Antibody Fv mutants against a LexA repressor DNA-binding domain-containing protein

The target is a LexA repressor DNA-binding domain-containing protein from Eubacteriales, possibly one domain of it: MSDGRLSKKELAVVTGIVGFLHENGFPPTVRELCGLLGYSSTSTVHRYLKRLSENGVISYEPTKPRTLVFHGFID

The starting Fv, numbered sequentially along each chain, is: VH: QVQLQESGGGLVQPRGSLKLSCAASGFTFSYFRMNWVRQAPGKGLEWVARISSKFANYATYYADSVRDRFTISRDDSQSMLYLQMNNLKTEDTGIYYCVRLYKWGFESYWGQGTTLTVSS VL: DIQLTQSPSSLAVSAGEKVTMNCKSSQNLLDSILRINFLAWYRQKPGQSPKLLIYWGSFRASGVPDRFTGSGSGTDFTLTISSVQAEDLAVYYCKQDYGLPTFGGGTKLEIK

The predicted pose of the binder on its target:
Amino acid sequence: MSDGRLSKKELAVVTGIVGFLHENGFPPTVRELCGLLGYSSTSTVHRYLKRLSENGVISYEPTKPRTLVFHGFID
Amino acid sequence: QVQLQESGGGLVQPRGSLKLSCAASGFTFSYFRMNWVRQAPGKGLEWVARISSKFANYATYYADSVRDRFTISRDDSQSMLYLQMNNLKTEDTGIYYCVRLYKWGFESYWGQGTTLTVSS
Amino acid sequence: DIQLTQSPSSLAVSAGEKVTMNCKSSQNLLDSILRINFLAWYRQKPGQSPKLLIYWGSFRASGVPDRFTGSGSGTDFTLTISSVQAEDLAVYYCKQDYGLPTFGGGTKLEIK
């Protein structure tokens, strides 16, 4: 079980989502997050999104694009 | 690994023109909005212009002090940012930075700057 | 057009002392939906390009030491350096990006 804090990697993912939302008015796709964050594989971003969703920081529908919602920081 | 390198500064007479360039590397350039920020000698920072990412259809924005005189543009295939400056004034003198400003969790990256001097 | 007013314009302290500087915005920088303040702090050392210290009002950028703390919300923001070191000699700028970006006038920090 996580200690309830966002890791550096999780914070980076959150900041990418929030930044894209604010700039564009719609959430990014997972592939776009990969490019924004500099990851070569979407599987890495999917892992972080799953953990963030389990902690209530975000929600999304994994099979539908642009469904990310930011709910706020745990800390 | 992210790098921004400005070029094209120089000495120009009032009402002259000059084009600045910025070479970018180390990130997916087309995904990020880009900015020019300037700093007059001994003065503070002044945002000059922004061009949005492909996601916002490359919309452009300008500070009032440069509107209609400056044109920001980009070439995503070459990862280049440009600033065309026309009808230059002495108050345009300063260091011009190519900047990926901090926005919503992205790290802020600044070039080393290129100097424009507008003097008669 | 959102104006940022920084105070003081300059100050001098001894190494190890606590420093506080302020940034006041003409408009509320807290986004009501995201609940995030669109305010950042930058440090510009002599002869160098600015470097990001704090984003979203209170979040430390990567690699920034714990002695730097951002606080405040809405229109009033504070940068605190808990124990100033010699390398902290710089001008500090706040910047907002709620609207089109604007910078404060800067606070020059000198070390005695």

All structures and binding outcomes here are computed predictions, not measurements.

The first mutant changes VH Trp104 to Leu and, relative to the starting design, is predicted to be an equivalent binder. In CDR-H3, the indole rests against target Gly19, whereas the smaller leucine only grazes target Ala12, Thr15, Gly16 and Leu36. The large ring seems dispensable in this setting. The starting design remains the incumbent, the best design so far and the parent of the next mutant.

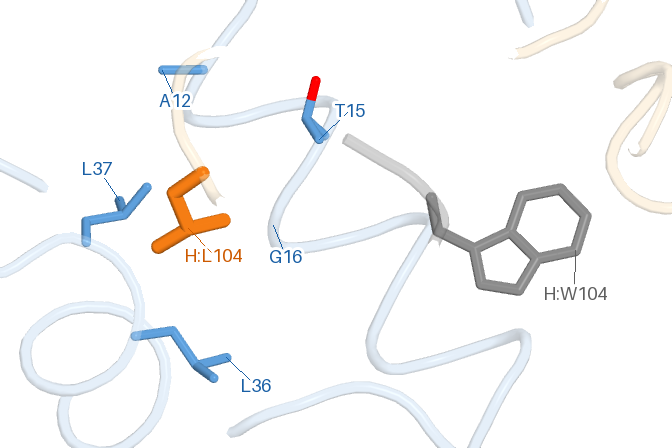
VH Trp104 (gray, overlaid on the new pose) to Leu (orange), with target Ala12, Thr15, Gly16, Leu36 and Leu37 (blue). Here and below, any dashes link polar atoms that lie close in one sampled model; the text goes by what most predictions agree on, which may be fewer bonds.

VH Phe106 to Glu is combined with VL Leu34 to Tyr, Trp56 to Lys and Tyr98 to Ser. Next to the incumbent, this mutant is predicted to bind worse. Beforehand, VH Phe106 meets target Leu36, VL Leu34 meets target Val18 and His22, VL Trp56 covers target Thr15, Val18 and Phe73, and VL Tyr98 brushes target His22. Putting charges against largely nonpolar surface may be the cost, but the mutant has no reliable pose and no mutation can be singled out.

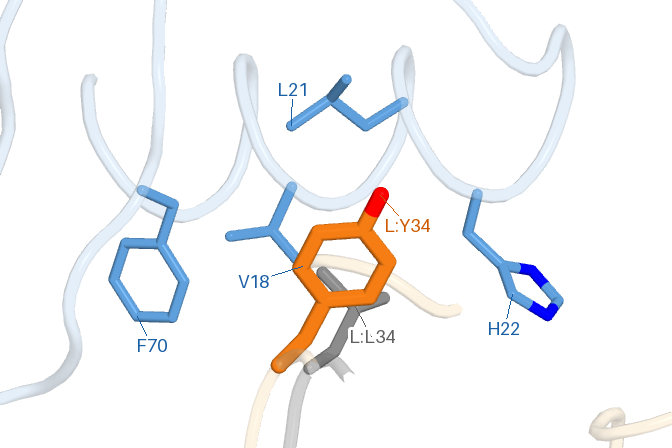
VL Leu34 to Tyr, overlaid on the incumbent's pose, with target Val18, Leu21, His22 and Phe70.

Per the model, VH Gly105 to His probably does little to affinity. Glycine lies at the edge of target Thr15. Histidine also reaches loosely toward target Gly16, Leu36 and Leu37, and VH Trp104 gains a backbone hydrogen bond to target Thr15. These additions apparently bring no net advantage, and glycine stays.

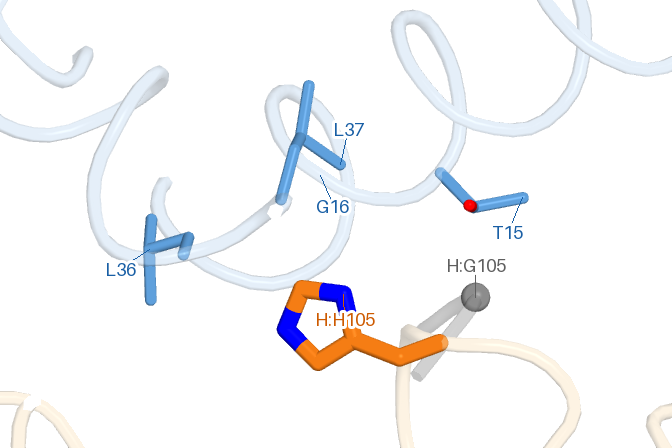
VH Gly105 to His, with target Thr15, Gly16, Leu36 and Leu37.

Modeling suggests that with VH Gly105 to Ser the binder roughly retains its affinity. The faint contact with target Thr15 goes, and the small hydroxyl side chain finds no lasting partner. Little is given up or gained, and the incumbent stands.

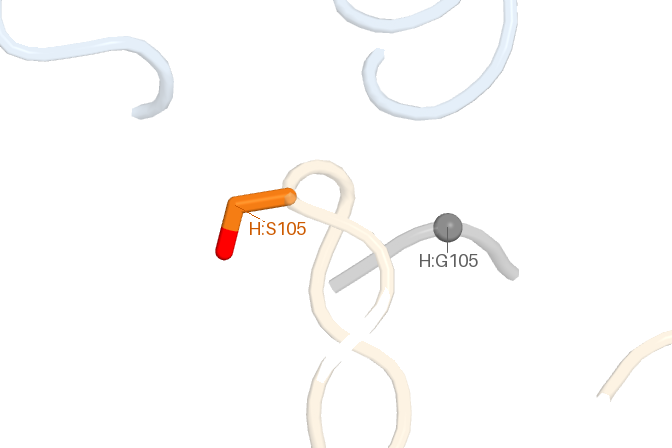
VH Gly105 to Ser, with the incumbent overlaid on the new pose and no target residue near enough to draw.

Together, VH Ser53 to Ile, Tyr102 to His and Gly105 to Lys, plus VL Asp97 to Ser, make a far poorer predicted binder than the incumbent. The original residues touch only lightly: VH Ser53 at target Glu23 and Asn24, VH Tyr102 and Gly105 at target Thr15, and VL Asp97 at target His22. Such marginal contacts do not explain so large a loss, and the mutant cannot be placed with confidence.

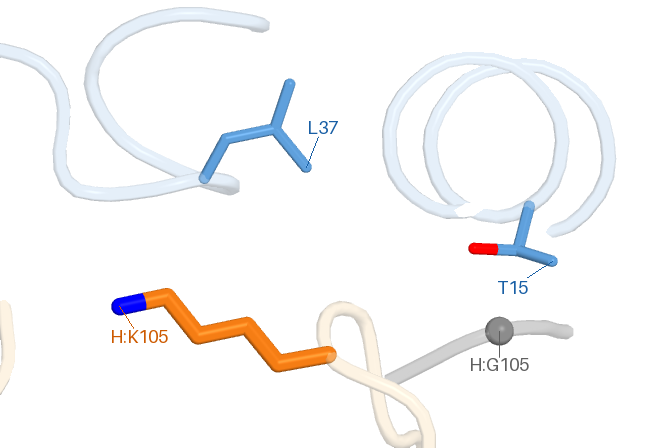
VH Gly105 to Lys, overlaid on the incumbent's pose, with target Thr15 and Leu37.

The VH Gly105 to Leu mutant is predicted to bind about as well as the incumbent. The pose shifts, and leucine skims target Ala12, Gly16, Leu36 and Leu37 instead of Thr15. VH Trp104 gains a backbone hydrogen bond to target Thr15, and VL Leu34 picks up target Phe70 and Phe73. As with histidine, extra contacts need not mean a better design, and the mutation is not kept.

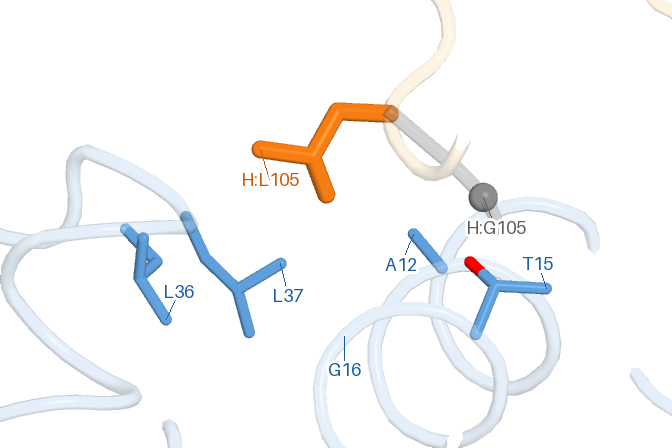
VH Gly105 to Leu, with target Ala12, Thr15, Gly16, Leu36 and Leu37.

According to the model, VH Phe55 to Tyr probably lowers affinity sharply. This CDR-H2 ring lies against target Phe20 and Glu32, and no dependable pose emerges for its replacement. Tyrosine adds only a hydroxyl, so the site may lack either the room or a suitable hydrogen-bond partner for a polar ring tip.

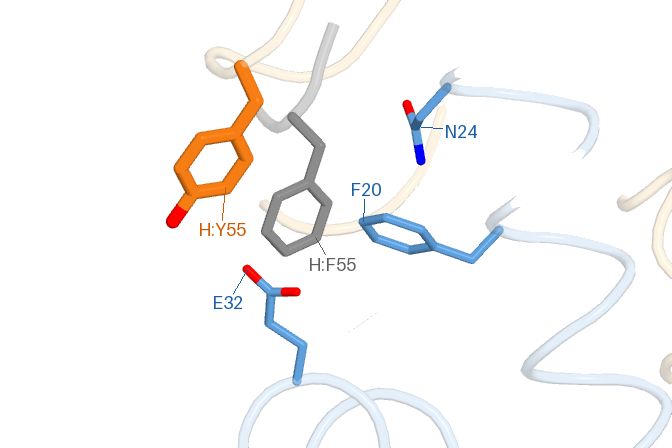
VH Phe55 to Tyr, overlaid on the incumbent's pose, with target Phe20, Asn24 and Glu32.

With VH Tyr31 to His, modeling suggests that the binder loses affinity. The CDR-H1 tyrosine spreads across target Glu32, Gly35 and Leu36, where the glycine leaves room for a flat ring against the helix. The smaller, more polar histidine may cover this patch less well, though its placement is uncertain.

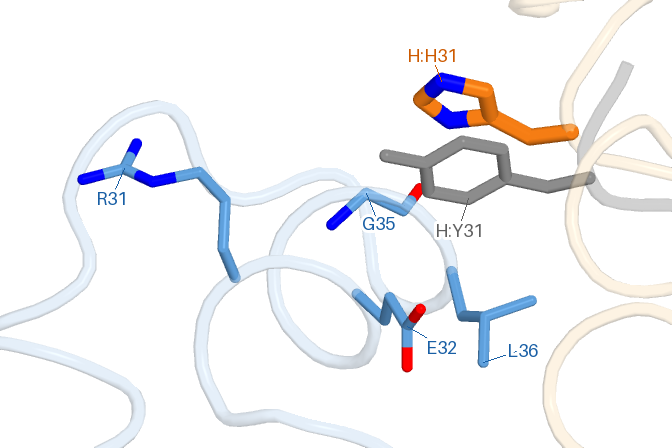
VH Tyr31 to His, with target Arg31, Glu32, Gly35 and Leu36.

The next mutant carries VH Phe32 to Met, Phe55 to Lys and Phe106 to Gln, with VL Asp31 to Gln. Relative to the incumbent, it is a far poorer binder in the model. It gives up the VH Phe32 and Phe106 rings on target Leu36, the VH Phe55 ring on target Phe20 and Glu32, and a glancing VL Asp31 contact with target His22. No trustworthy pose results. Lost aromatic packing is a plausible cause, but the mutations' shares cannot be separated.

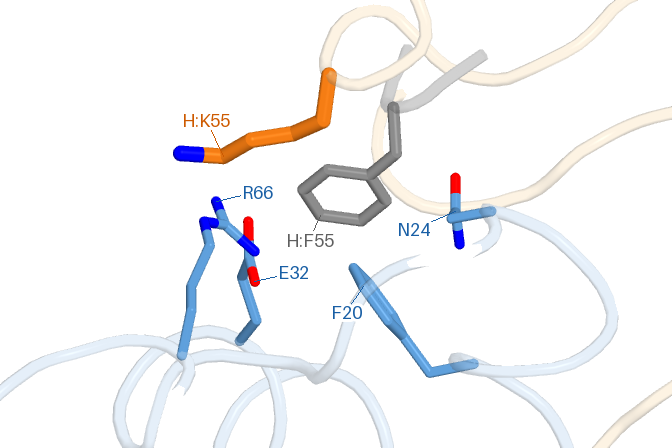
VH Phe55 to Lys, with target Phe20, Asn24, Glu32 and Arg66.

Next to the incumbent, the VH Arg33 to Pro mutant is predicted to bind better. Both residues sit against target Glu23, and arginine forms no salt bridge there despite its opposite charge. Proline may keep the contact while stiffening CDR-H1, although the contacts alone do not explain the gain. This mutant becomes the incumbent.

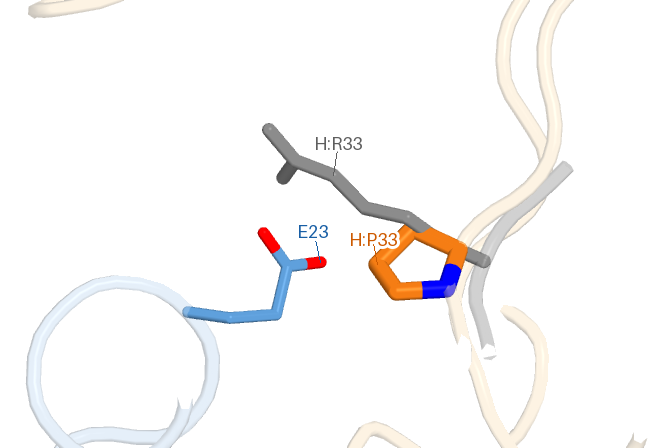
VH Arg33 to Pro, with target Glu23.

VH Tyr31 to Gln, Pro33 to Trp and Lys103 to Asp, together with VL Leu34 to Ile, probably lower affinity, per the model. VH Gln31 keeps target Gly35 and hydrogen-bonds to the target Leu36 backbone, but lacks the tyrosine's broader packing. VH Trp33 stays on target Glu23 and hydrogen-bonds to target Asn24, which VH Phe55 no longer rests against. VH Asp103 loses the lysine's light touch on target His22 and Glu23. VL Ile34 settles on target Phe70, and VH Trp104 on target Thr15. The new contacts apparently fail to repay what is disturbed.

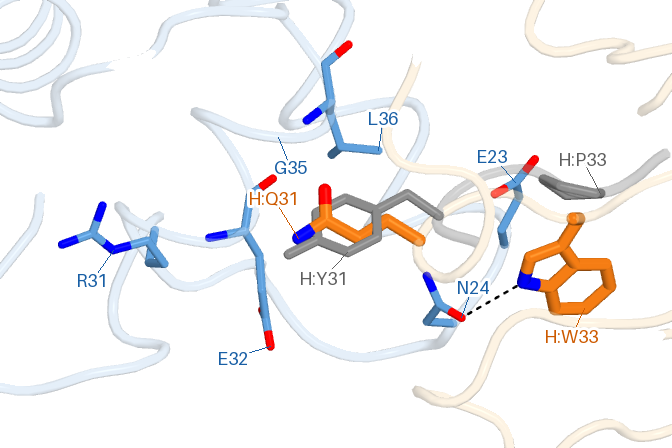
VH Tyr31 to Gln and Pro33 to Trp, with target Glu23, Asn24, Glu32, Gly35 and Leu36.

Modeling suggests that VH Phe32 to Trp costs the binder affinity. Either ring leans on target Leu36, and the mutant even adds a hydrogen bond from the VH Ala56 backbone to target Asn24. The contacts do not account for the loss, though the bulkier indole may fit CDR-H1 less comfortably.

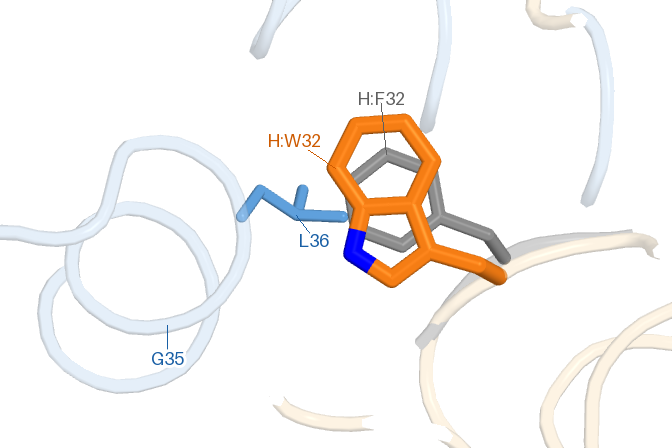
VH Phe32 to Trp, with target Gly35 and Leu36.

Relative to the incumbent, VH Phe55 to Leu makes a much poorer predicted binder. Phenylalanine here contacts target Phe20, Asn24 and Glu32, while the leucine mutant has no well-defined pose. Hydrophobicity alone seems insufficient, perhaps because a branched side chain lacks the ring's reach and flat face.

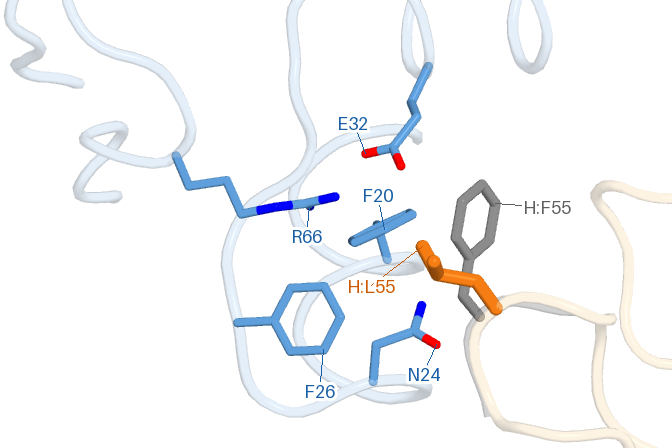
VH Phe55 to Leu, with target Phe20, Asn24, Phe26, Glu32 and Arg66.

The VH Phe55 to Arg mutant is predicted to bind far worse than the incumbent. Arginine could in principle pair with target Glu32, but no convincing pose replaces the ring's packing on target Phe20, Asn24 and Glu32. Taken with tyrosine and leucine, this points to a site that suits a plain, nonpolar aromatic ring.

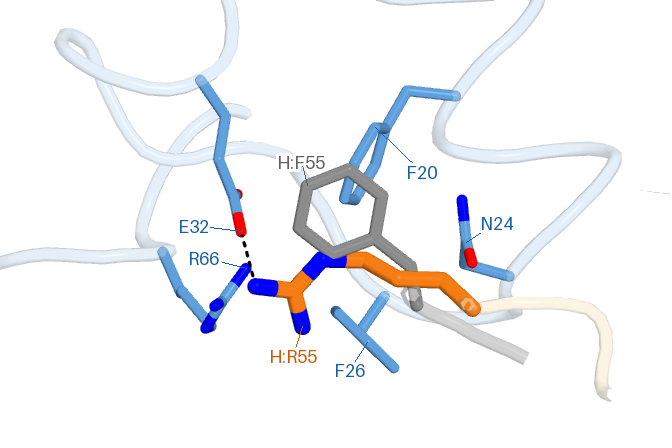
VH Phe55 to Arg, with target Phe20, Asn24, Phe26, Glu32 and Arg66.

Per the model, VH Pro33 to Glu probably lowers affinity. Where proline makes an uncharged contact with target Glu23, glutamate brings its own negative charge close. Repulsion is the likely penalty, possibly along with a looser loop, and proline stays.

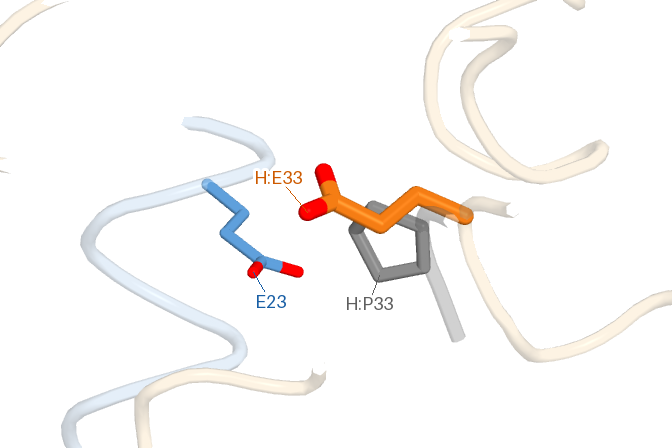
VH Pro33 to Glu, with target Glu23.

VH Trp104 to Leu is tried again, now alongside VH Pro33, and modeling suggests that the binder gains affinity. In this background the tryptophan lies on target Gly19, Phe20 and Glu23. Leucine holds no persistent contact, but VH Tyr102 now packs against target Phe20, so removing the indole may make way for its neighbor. A mutation that is neutral in one background can thus help in another. This mutant becomes the incumbent.

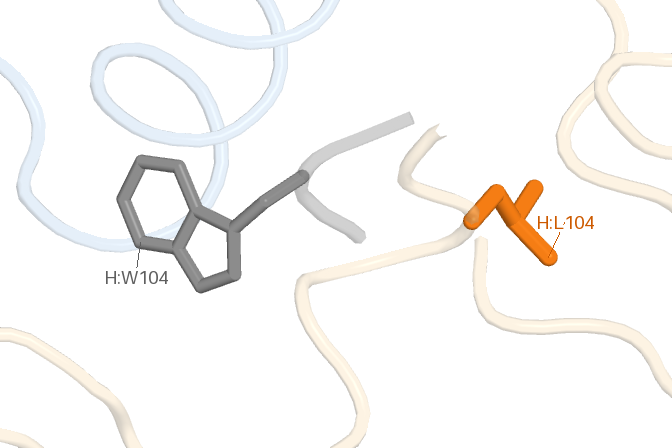
VH Trp104 to Leu, with the earlier binder overlaid on the new pose and no target residue near enough to draw.

VH Ala56 to Arg, Gly105 to Asn and Phe106 to Asp, with VL Leu34 to Phe, make a better predicted binder than the incumbent. VH Arg56 lies along target Asn24, which alanine hardly reaches, and hydrogen-bonds to the target Glu23 backbone. VH Asn105 replaces glycine's faint contact with packing on target Leu11 and Ala12, and bonds through its backbone to target Thr15. VH Asp106 gives up the ring's contact with target Ala12 and Thr15. VL Phe34 sits firmly on target Val18, Leu21 and His22, in a region leucine only skims.

Elsewhere, VH Tyr102 hydrogen-bonds to the target Gly16 backbone, VH Leu104 reaches target Leu37, and the VL Asp97 backbone bonds to target His22. A closer fit across both chains may explain the gain, but no single mutation can be credited. All four pass into the new incumbent.

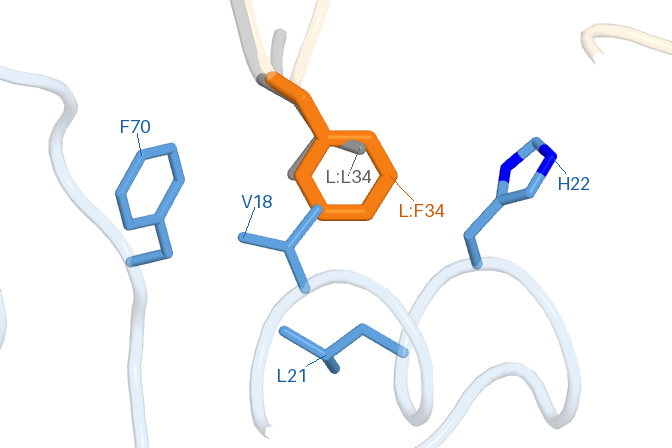
VL Leu34 to Phe, with target Val18, Leu21, His22 and Phe70.

A mutant with VH Ser53 to Arg and Leu104 to Lys, plus VL Phe38 to Tyr and Tyr55 to Phe, is predicted to bind far worse than the incumbent. Beforehand, VH Ser53 grazes target Asn24, VH Leu104 meets target Leu37, VL Phe38 meets target His22, and the framework residue VL Tyr55 meets target Thr15. A charge beside target Leu37 or crowding near target Asn24 could contribute, but without a reliable pose the cause stays open.

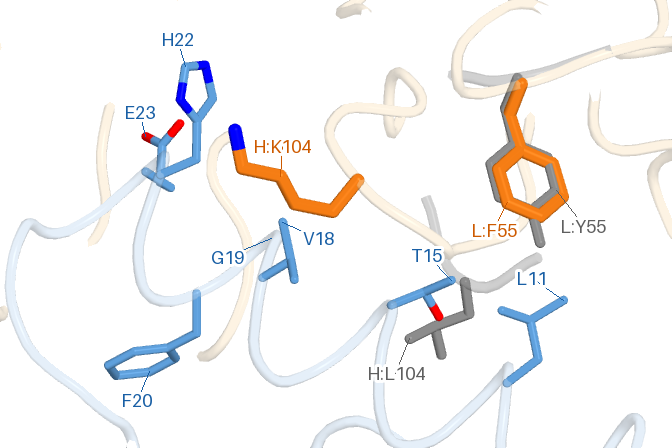
VH Leu104 to Lys and VL Tyr55 to Phe, overlaid on the incumbent's pose, with target residues including Leu11, Thr15, Val18, Phe20 and His22.

The best design overall carries VH Pro33, Arg56, Leu104, Asn105 and Asp106, and VL Phe34. It has a confidently modeled interface and is predicted to bind far better than the start. Its sequence is: VH: QVQLQESGGGLVQPRGSLKLSCAASGFTFSYFPMNWVRQAPGKGLEWVARISSKFRNYATYYADSVRDRFTISRDDSQSMLYLQMNNLKTEDTGIYYCVRLYKLNDESYWGQGTTLTVSS VL: DIQLTQSPSSLAVSAGEKVTMNCKSSQNLLDSIFRINFLAWYRQKPGQSPKLLIYWGSFRASGVPDRFTGSGSGTDFTLTISSVQAEDLAVYYCKQDYGLPTFGGGTKLEIK

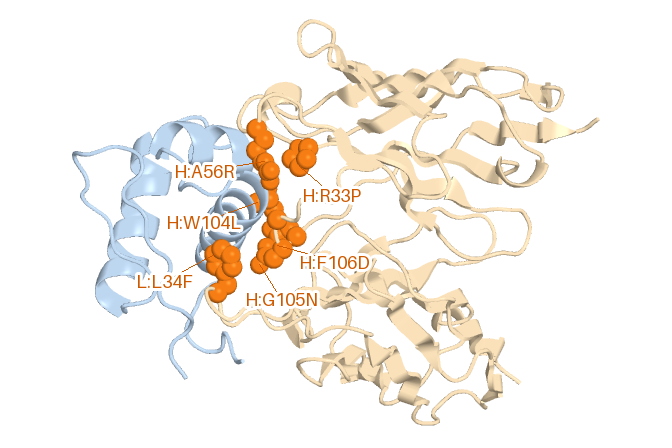
The final complex, with the target pale blue, the binder pale orange and the mutated side chains as orange spheres.

Against this target, the predictions favor aromatic packing from both chains. The clearest preference is phenylalanine at VH 55, against target Phe20, Asn24, Phe26 and Glu32. Nearby, tyrosine at VH 31 and phenylalanine at VH 32 cover the surface around target Leu36, and proline is the best residue tried at VH 33. Leucine at VH 104 appears to leave room for VH Tyr102 on target Phe20, while VH 105 tolerates several uncharged side chains.

VL Phe34, Ile36, Phe38, Tyr55, Trp56 and Phe59 supply aromatic or aliphatic cover for the target helix from Leu11 to His22 and for target Phe70 and Phe73. Target Glu23 takes a salt bridge from VH Arg50 and a hydrogen bond to its backbone from VH Arg56. These roles rest on modeled contacts, with no single mutations to test them. The predictions argue against replacing VH Phe55, even with tyrosine, and against histidine at VH 31, tryptophan at VH 32 or an acid at VH 33. More tentatively, they disfavor charges in place of the nonpolar contacts at VL 56 and VH 104.